# Tuning a nanobody against glycine--tRNA ligase

The starting design was a 119-residue nanobody (VHH) modelled against glycine--tRNA ligase from unclassified Elusimicrobiota, possibly just one domain of the enzyme. Every structure and binding outcome described here was computed rather than measured.

Target sequence: MDFQEIILKLDRYWARQGCALLPPGAARPRPAARLCLAGAARLAPGNDGLAGLYRYRVFLSPAPAGARRAFLESLRAAGIDRSEHDLRWLPFDGPDGPEAAAGWNVLLDGQALASFLYKVSGAGSPQASAEILVSLERLALASQRRRSAGELSWAGRLTYGELHAGEGE

Starting nanobody: EVQLVESGGGVVQPGGSLRLSCAASGSGFSKMVLYWYRQAAGIERELIATIVNERLTSYVDSVKGRFTISRDNSENTMYLQMNSLRAEDTGLYYCAAESTYGWSDDEYWGQGTLVTVSS

A model of the two together, with the target as the first chain:
């Protein structure tokens, strides 16, 4: 399953869950009502603790009881064989402040795959939302059984390394 | 392997209070995200409160300030303290839990406990 096919599978999965697919680079709106948003994005180098340039982002407001199950099923849709991988949920508490957060850093075979956070904007209100960030490189490395991002198949014969030639020189 | 059993429902006058309990059997309670839902007759279940851990809680606007969700991990029990009850709070109240262990994708639901607010 090529890197772009992983994105297409995730897009199809989350659209079937009722999410609107956001264009790359679109800002996440502050929810005034029920909202499910999903999509792939290329992020500036950041401090989210995840490797690689690409994220699959999911935002659920309010956070439903089935959010974690939906996340795990999305990994299967992206070609992850659960029988071949270890998954661990490491607890995470965000800093105090107007954007309270708690949840987990999710490790696949000991490597950071995703963050799964519940967030409440402002003290004691409104309903919690869930935010999921997935490293698409980490996901593709596991799905394609590759050792480095440069070896990943992106689309057909095009590799990740070829697509990004000159960015790491 | 987790079973959830609600209790504490009953009939109460407007302005009254009730405390619901959700007892869990099985392992992993302390690692679960816990929820209270309610369902009025003829309406879809409504999420009303969430507790992610002992600190992070959230509520739907219609119950904020009146209801308090809490958990006691040593007793494997979640609670909903309901104060200043109104007629529109009448319904079947469900607890729900979501596992956060390994590849477990289990969602657990209780059977519901009936709350009736009437004069």
């Amino acid at each position: 399953m090529d890197f772009q096919e992983i994105i297409l599978k995730l897009d199809r999965y989350w659209a079937r869950q009722g999410c609107a697919l956001l264009p790359p680079g679109a800002a996440r709106p502050r929810p005034a009502a029920r909202l499910c948003l999903a999509g792939a994005a290329r992020l500036a180098p950041g401090n989210d603790g995840l490797a690689g340039l690409y994220r699959y982002r999911v935002f659920l407001s309010p956070a439903p009881a089935g959010a974690r199950r939906a996340f795990l099923e999305s990994l299967r849709a992206a070609g992850i064989d659960r029988s071949e991988h270890d998954l661990r949920w490491l607890p995470f508490d965000g800093p105090d402040g107007p954007e309270a957060a708690a949840g987990w850093n999710v490790l696949l075979d000991g490597q950071a795959l995703a963050s799964f956070l519940y967030k409440v904007s402002g003290a004691g209100s409104p309903q919690a939302s869930a935010e999921i960030l997935v490293s698409l490189e980490r996901l593709a490395l596991a799905s394609q059984r590759r050792r480095s991002a440069g070896e990943l198949s992106w689309a057909g014969r095009l590799t990740y390394g070829e697509l990004h030639a000159g960015e790491g020189e | 392997e987790v079973q959830l059993v609600e209790s504490g429902g009953g009939v109460v006058q407007p302005g009254g209070s009730l405390r619901l309990s959700c007892a869990a059997s099985g392992s992993g309670f302390s690692k679960m995200v816990l929820y209270w839902y309610r369902q009025a007759a003829g309406i879809e279940r409504e999420l009303i409160a969430t507790i992610v851990n002992e600190r992070l809680t959230s509520y739907v606007d219609s119950v904020k300030g009146r209801f308090t969700i809490s958990r006691d991990n040593s007793e494997n029990t979640m609670y909903l303290q309901m104060n200043s009850l109104r007629a529109e709070d009448t319904g079947l109240y469900y607890c729900a839990a979501e596992s956060t262990y390994g590849w477990s994708d289990d969602e657990y639901w209780g059977q519901g406990t009936l709350v009736t607010v009437s004069s």

Numbering runs sequentially along each chain, without an antibody scheme. In CDR3, Trp103 lay among the target's Leu72, Leu75, Ile80, Arg82, Leu87 and Leu108, while the binder's Glu98 and Glu107 met the target helix carrying Arg68 and Arg69. CDR2 covered target Tyr118 and the Ala100 to Ala102 loop, and reached target Asp93 and Asp96. CDR1 touched target Ala65, Trp104 and Tyr118.

## L56V and G102M

The L56V/G102M mutant was predicted to bind far more weakly than the starting design. In CDR2, Leu56 had rested against the target's alanine-rich loop, Tyr118 and Val120. In CDR3, Gly102 had hydrogen-bonded through its backbone to target Trp89. The mutant could not be placed reliably, so explanations are tentative: valine may be too short for that nonpolar patch, or methionine may restrict a turn that suits glycine.

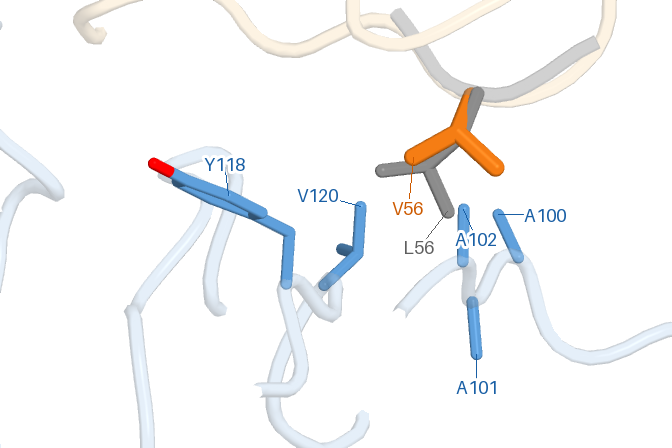
L56V, with the old side chain in gray, the new one in orange, and target Ala100 to Ala102, Tyr118 and Val120 in blue. Throughout, dashed lines are the polar contacts of just the one model drawn; the text counts only contacts that most of the models share.

## Y59G and E107Q

Predicted affinity fell with Y59G and E107Q. In CDR3, Gln107 still packed against target Arg69 and hydrogen-bonded to it and to the Ala65 backbone, but a neutral amide cannot keep glutamate's salt bridge. That loss is a plausible cause. CDR2 position 59 only grazed target Pro126 and Gln127 either way, although glycine could also have loosened the nanobody there.

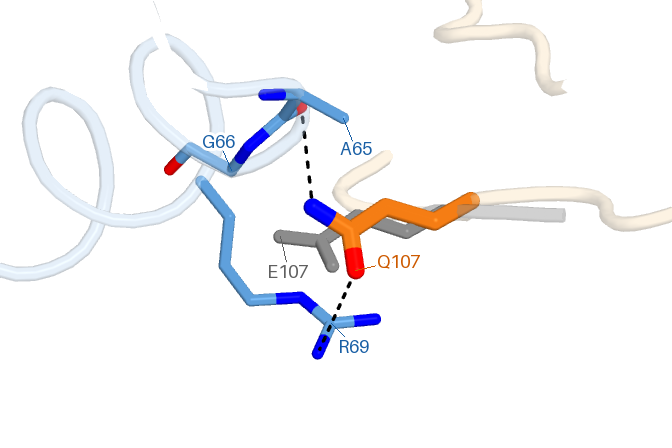
E107Q beside target Ala65, Gly66 and Arg69.

## R55K and S104G

The calculation disfavored R55K with S104G, leaving the starting design in place. CDR2's Arg55 had formed a salt bridge with target Asp96, whereas lysine found no lasting partner despite its charge. Arginine's reach and broad guanidinium group may matter here. In CDR3, Ser104's backbone hydrogen bond to target Arg68 dwindled to a light touch with glycine, so either change could have contributed.

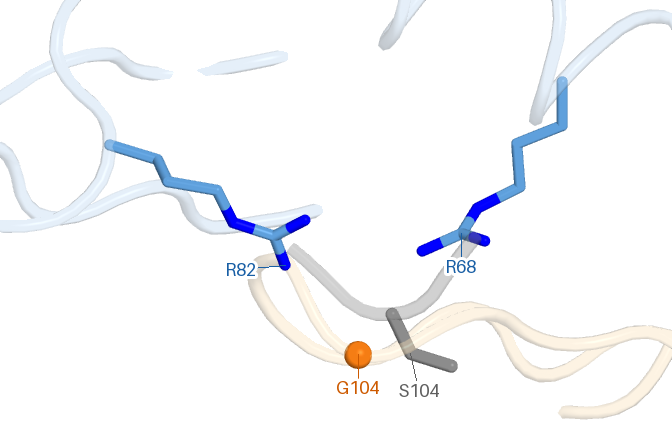
S104G with target Arg68 and Arg82.

## Y35A and D105S

Together, Y35A and D105S were predicted to boost binding, and this mutant became the best design so far. CDR3's Asp105 had lain against target Arg69, but also near the like-charged Glu73. Serine kept the packing and presumably relieved the repulsion. In CDR1, Ala35 gave up most of tyrosine's contact with target Ala65.

The surrounding interface shifted too. Binder Val33, Leu47 and Thr50 gained contacts along the target's Ala63 to Ala65 loop, while binder Asn53 and Ser99 lost hydrogen bonds and Thr100 left target Trp104. Neither change can be credited alone.

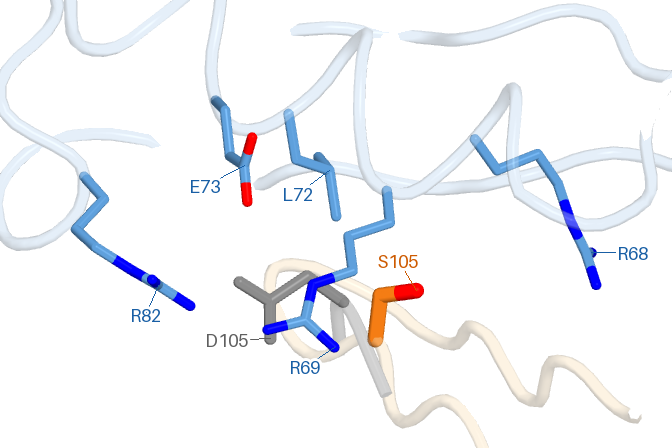
D105S among target Arg68, Arg69, Leu72, Glu73 and Arg82.

## E98L and S104I

Adding E98L and S104I to that design made predicted affinity fall sharply. In CDR3, Glu98 had formed a salt bridge with target Arg68 and hydrogen bonds to the Arg68 and Arg69 backbone, none of which a leucine side chain can supply. Binder Ser104 had only brushed target Leu72. Losing the glutamate is the likelier explanation, but there was no dependable pose to check.

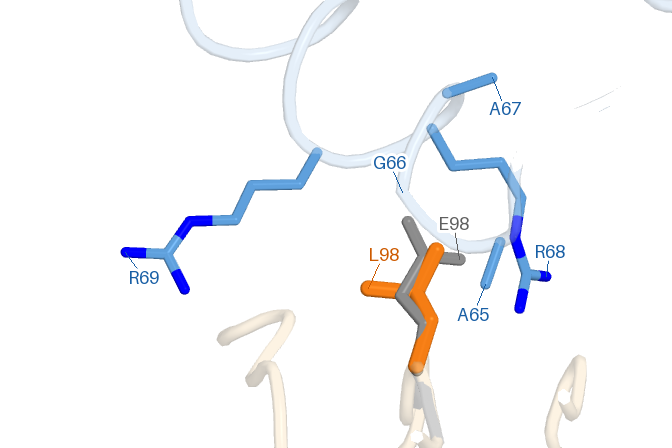
E98L laid onto the earlier design's pose, beside target Ala65 to Arg69.

## V52R and R55H

The CDR2 pair V52R and R55H was predicted to bind much worse than the best design so far. Binder Val52 had leaned on target Tyr118, and binder Arg55 had by now paired with both target Asp93 and Asp96. The mutant's placement was uncertain. A long, charged arginine may not fit valine's space, and the shorter, mostly neutral histidine probably serves the acidic loop poorly.

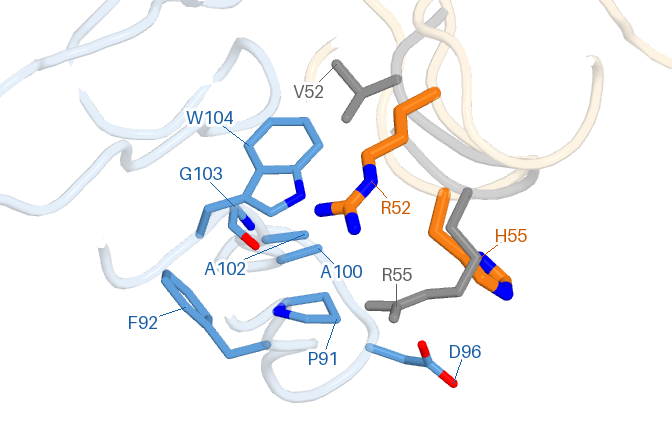
V52R and R55H superimposed on the earlier pose, near target Phe92, Asp96, Ala102 and Trp104.

## W103F and S105D

W103F with S105D was strongly disfavored by the calculation. CDR3's Trp103 had occupied the target's leucine-rich pocket and hydrogen-bonded to the His85 backbone. Phenylalanine is smaller and lacks the indole NH, while aspartate at binder position 105 would put negative charge back near target Glu73. Both could have hurt, though no trustworthy complex emerged to show how.

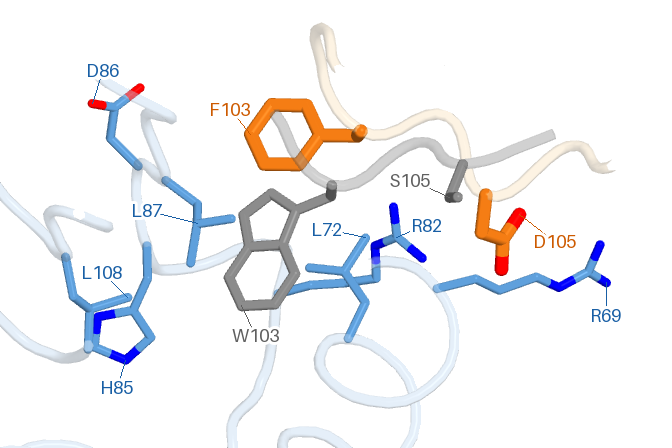
W103F and S105D laid onto the earlier pose, with target Arg69, Leu72, Arg82, His85, Leu87 and Leu108.

## E98P and Y101L

The CDR3 changes E98P and Y101L were predicted to diminish binding greatly. Proline removed the carboxylate that had engaged target Arg68 and Arg69, and its ring may have distorted the base of the binder's loop. Binder Tyr101 had only skimmed target Trp89, though it might have supported the loop's shape. The prediction did not settle on a binding mode.

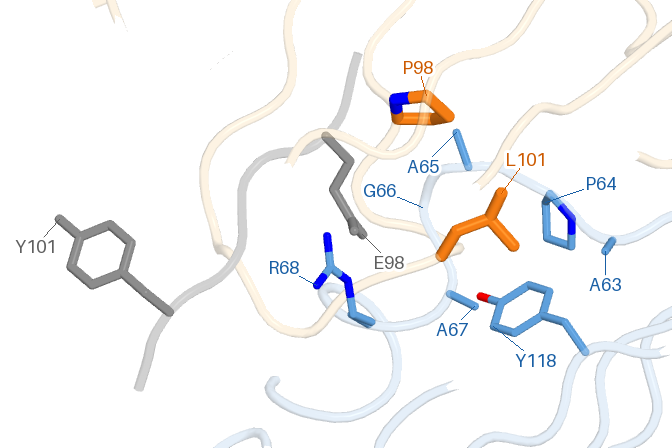
E98P and Y101L placed on the earlier pose, near target Ala63 to Arg68 and Tyr118.

## T57L and E98A

With T57L and E98A, the nanobody was predicted to bind more weakly than the best design so far. Binder Ala98 touched target Ala65 and hydrogen-bonded through its backbone to Arg68, but glutamate's salt bridge was gone. Binder Arg55 also lost its bridge to target Asp93.

CDR2 position 57 went from a marginal contact to a backbone hydrogen bond with target Ala128, and binder Val33, Leu56 and Thr100 gained contacts. These additions apparently did not make up for the lost charge pairs.

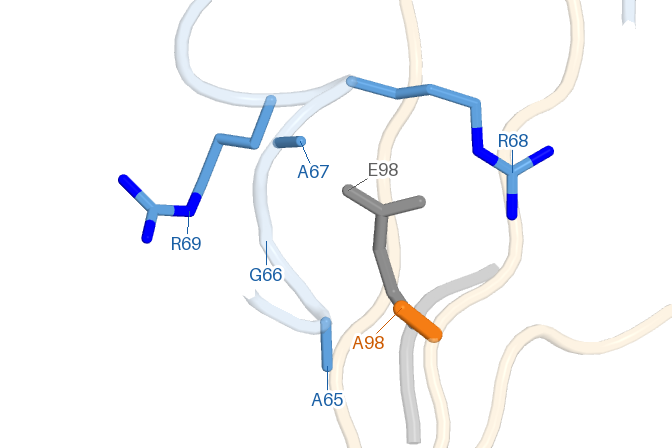
E98A next to target Ala65 to Arg69.

## E98K and T100W

Predicted affinity fell steeply with E98K and T100W, both in CDR3. Lysine would bring a positive charge toward target Arg68 and Arg69, where glutamate had been complementary. Binder Thr100 had sat against target Arg68 and Trp89, where tryptophan may be too bulky. Without a reliable model of the mutant complex, both explanations remain inferences.

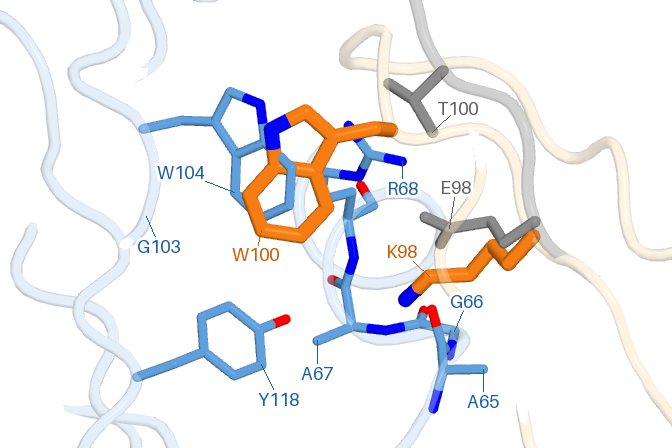
E98K and T100W overlaid on the earlier pose, with target Ala65 to Arg68, Trp104 and Tyr118.

## V52L and W103P

The V52L/W103P mutant was predicted to bind far worse. Proline could hardly fill the target pocket that binder Trp103 had occupied, and it might also bend CDR3. Leucine kept CDR2 position 52 nonpolar but added bulk beside target Tyr118. No convincing pose was found, and the two effects cannot be separated.

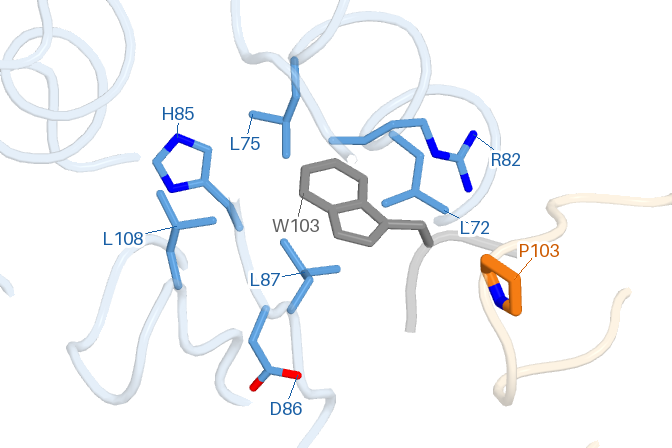
W103P laid onto the earlier pose, among target Leu72, Leu75, Arg82, His85, Leu87 and Leu108.

## V33T and R55N

The calculation heavily disfavored V33T with R55N. CDR1's Val33 had packed against target Ala65 and Trp104, which the similarly sized but polar threonine scarcely reached. In CDR2, Asn55 lost arginine's salt bridges to target Asp93 and Asp96 and its hydrogen bond to the Gly94 backbone, and merely grazed Val120. Weakening a nonpolar and a charged contact together may explain the size of the drop.

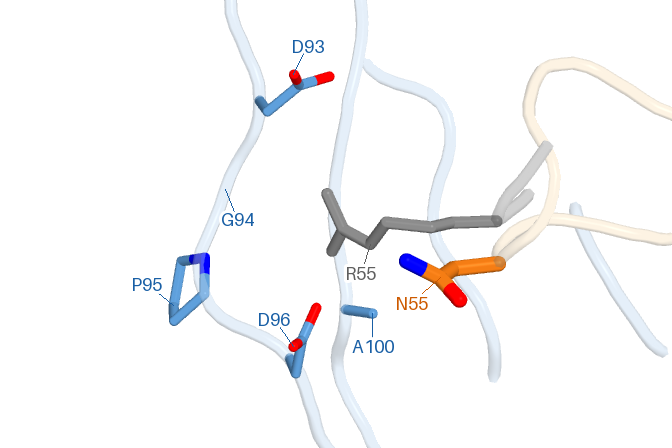
R55N beside target Asp93 to Asp96 and Ala100.

## S58I and D106T

Predicted affinity rose with S58I and D106T, and both were carried forward alongside Y35A and D105S. CDR2's Ser58 had hydrogen-bonded to the backbone of target Ala63 and Ala128. Isoleucine gave up those bonds and packed against target Tyr118 as well as Ala128, suggesting that this spot suits a nonpolar side chain. CDR3 position 106 had no persistent target contact before or after, so the contacts do not explain any part it played.

Elsewhere, binder Tyr37, Asn53 and Thr100 gained hydrogen bonds, while binder Val33, Leu47 and Thr50 lost their contacts with target Ala63 to Ala65.

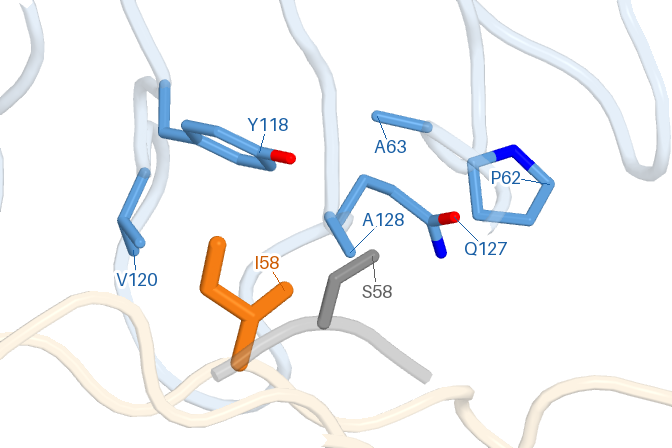
S58I with target Ala63, Tyr118, Val120, Gln127 and Ala128.

## A35Y and S99L

The A35Y/S99L mutant was predicted to bind more tightly and became the best design so far. CDR1's Ala35 no longer made a stable contact, whereas the restored tyrosine lay against target Pro64 and Ala65 and hydrogen-bonded to Tyr118. In CDR3, Leu99 just reached target Arg68, where serine had made no lasting contact. Binder Glu44 also gained a salt bridge to target Arg34, and binder Glu98 added contacts with target Gly66 and Ala67.

Tyr35 had thus been removed in one favored pair and restored in another. Its partner changes may have driven the gains, or its value may depend on the surrounding residues.

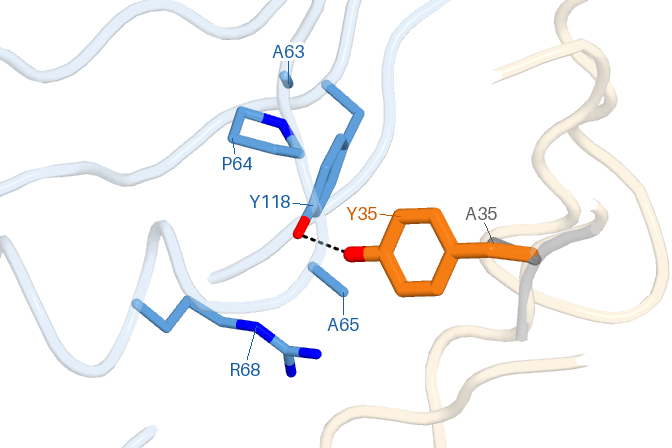
A35Y near target Pro64, Ala65, Arg68 and Tyr118.

## G102E and E107D

On that background, the CDR3 changes G102E and E107D were predicted to diminish binding severely. Binder Glu102 kept the backbone hydrogen bond to target Trp89 and added a salt bridge to Arg88. Binder Asp107 still paired with target Arg69 but lost the packing on Ala65 and Gly66. Binder Val33 also lost target Arg68 and Tyr118, and binder Tyr37 lost its hydrogen bond to target Ala65. Replacing the glycine or shortening the glutamate may have shifted the nanobody enough to outweigh the new salt bridge.

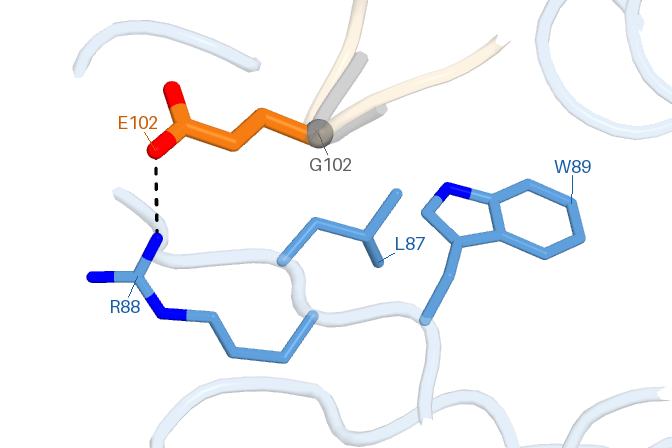
G102E beside target Leu87, Arg88 and Trp89.

## The resulting design

The best design overall was the A35Y/S99L mutant, predicted to bind far better than the start. With Tyr35 restored, its net changes were S58I, S99L, D105S and D106T.

Final nanobody: EVQLVESGGGVVQPGGSLRLSCAASGSGFSKMVLYWYRQAAGIERELIATIVNERLTIYVDSVKGRFTISRDNSENTMYLQMNSLRAEDTGLYYCAAELTYGWSSTEYWGQGTLVTVSS

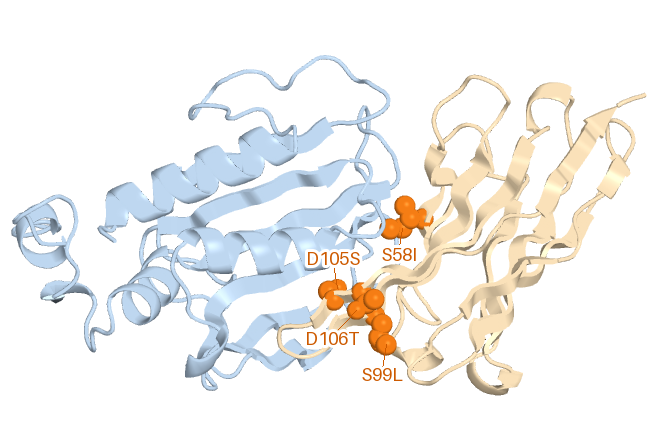
The final complex, with the target in pale blue, the nanobody in pale orange and the side chains that differ from the start as orange spheres.

## What this target wants from a binder

Every mutant carried two changes, so preferences at single positions are inferences. In CDR3, the predictions favor tryptophan at 103 for the target's leucine-rich pocket, and glutamates at 98 and 107 facing target Arg68 and Arg69. Around those anchors, they favor a compact Thr100, a flexible Gly102 and a neutral Ser105.

In CDR2, they favor Arg55 for the target's acidic loop, with nonpolar Val52, Leu56 and Ile58 over target Ala102, Tyr118 and Ala128. In CDR1, they favor a nonpolar Val33, while the evidence on Tyr35 is mixed.

The predictions argue against shrinking the binder's Trp103 or Leu56, removing the acid at 98, crowding positions 52, 100 or 102, and placing negative charge near target Glu73. Even conservative swaps, such as lysine at binder position 55 or aspartate at 107, appeared only in disfavored mutants.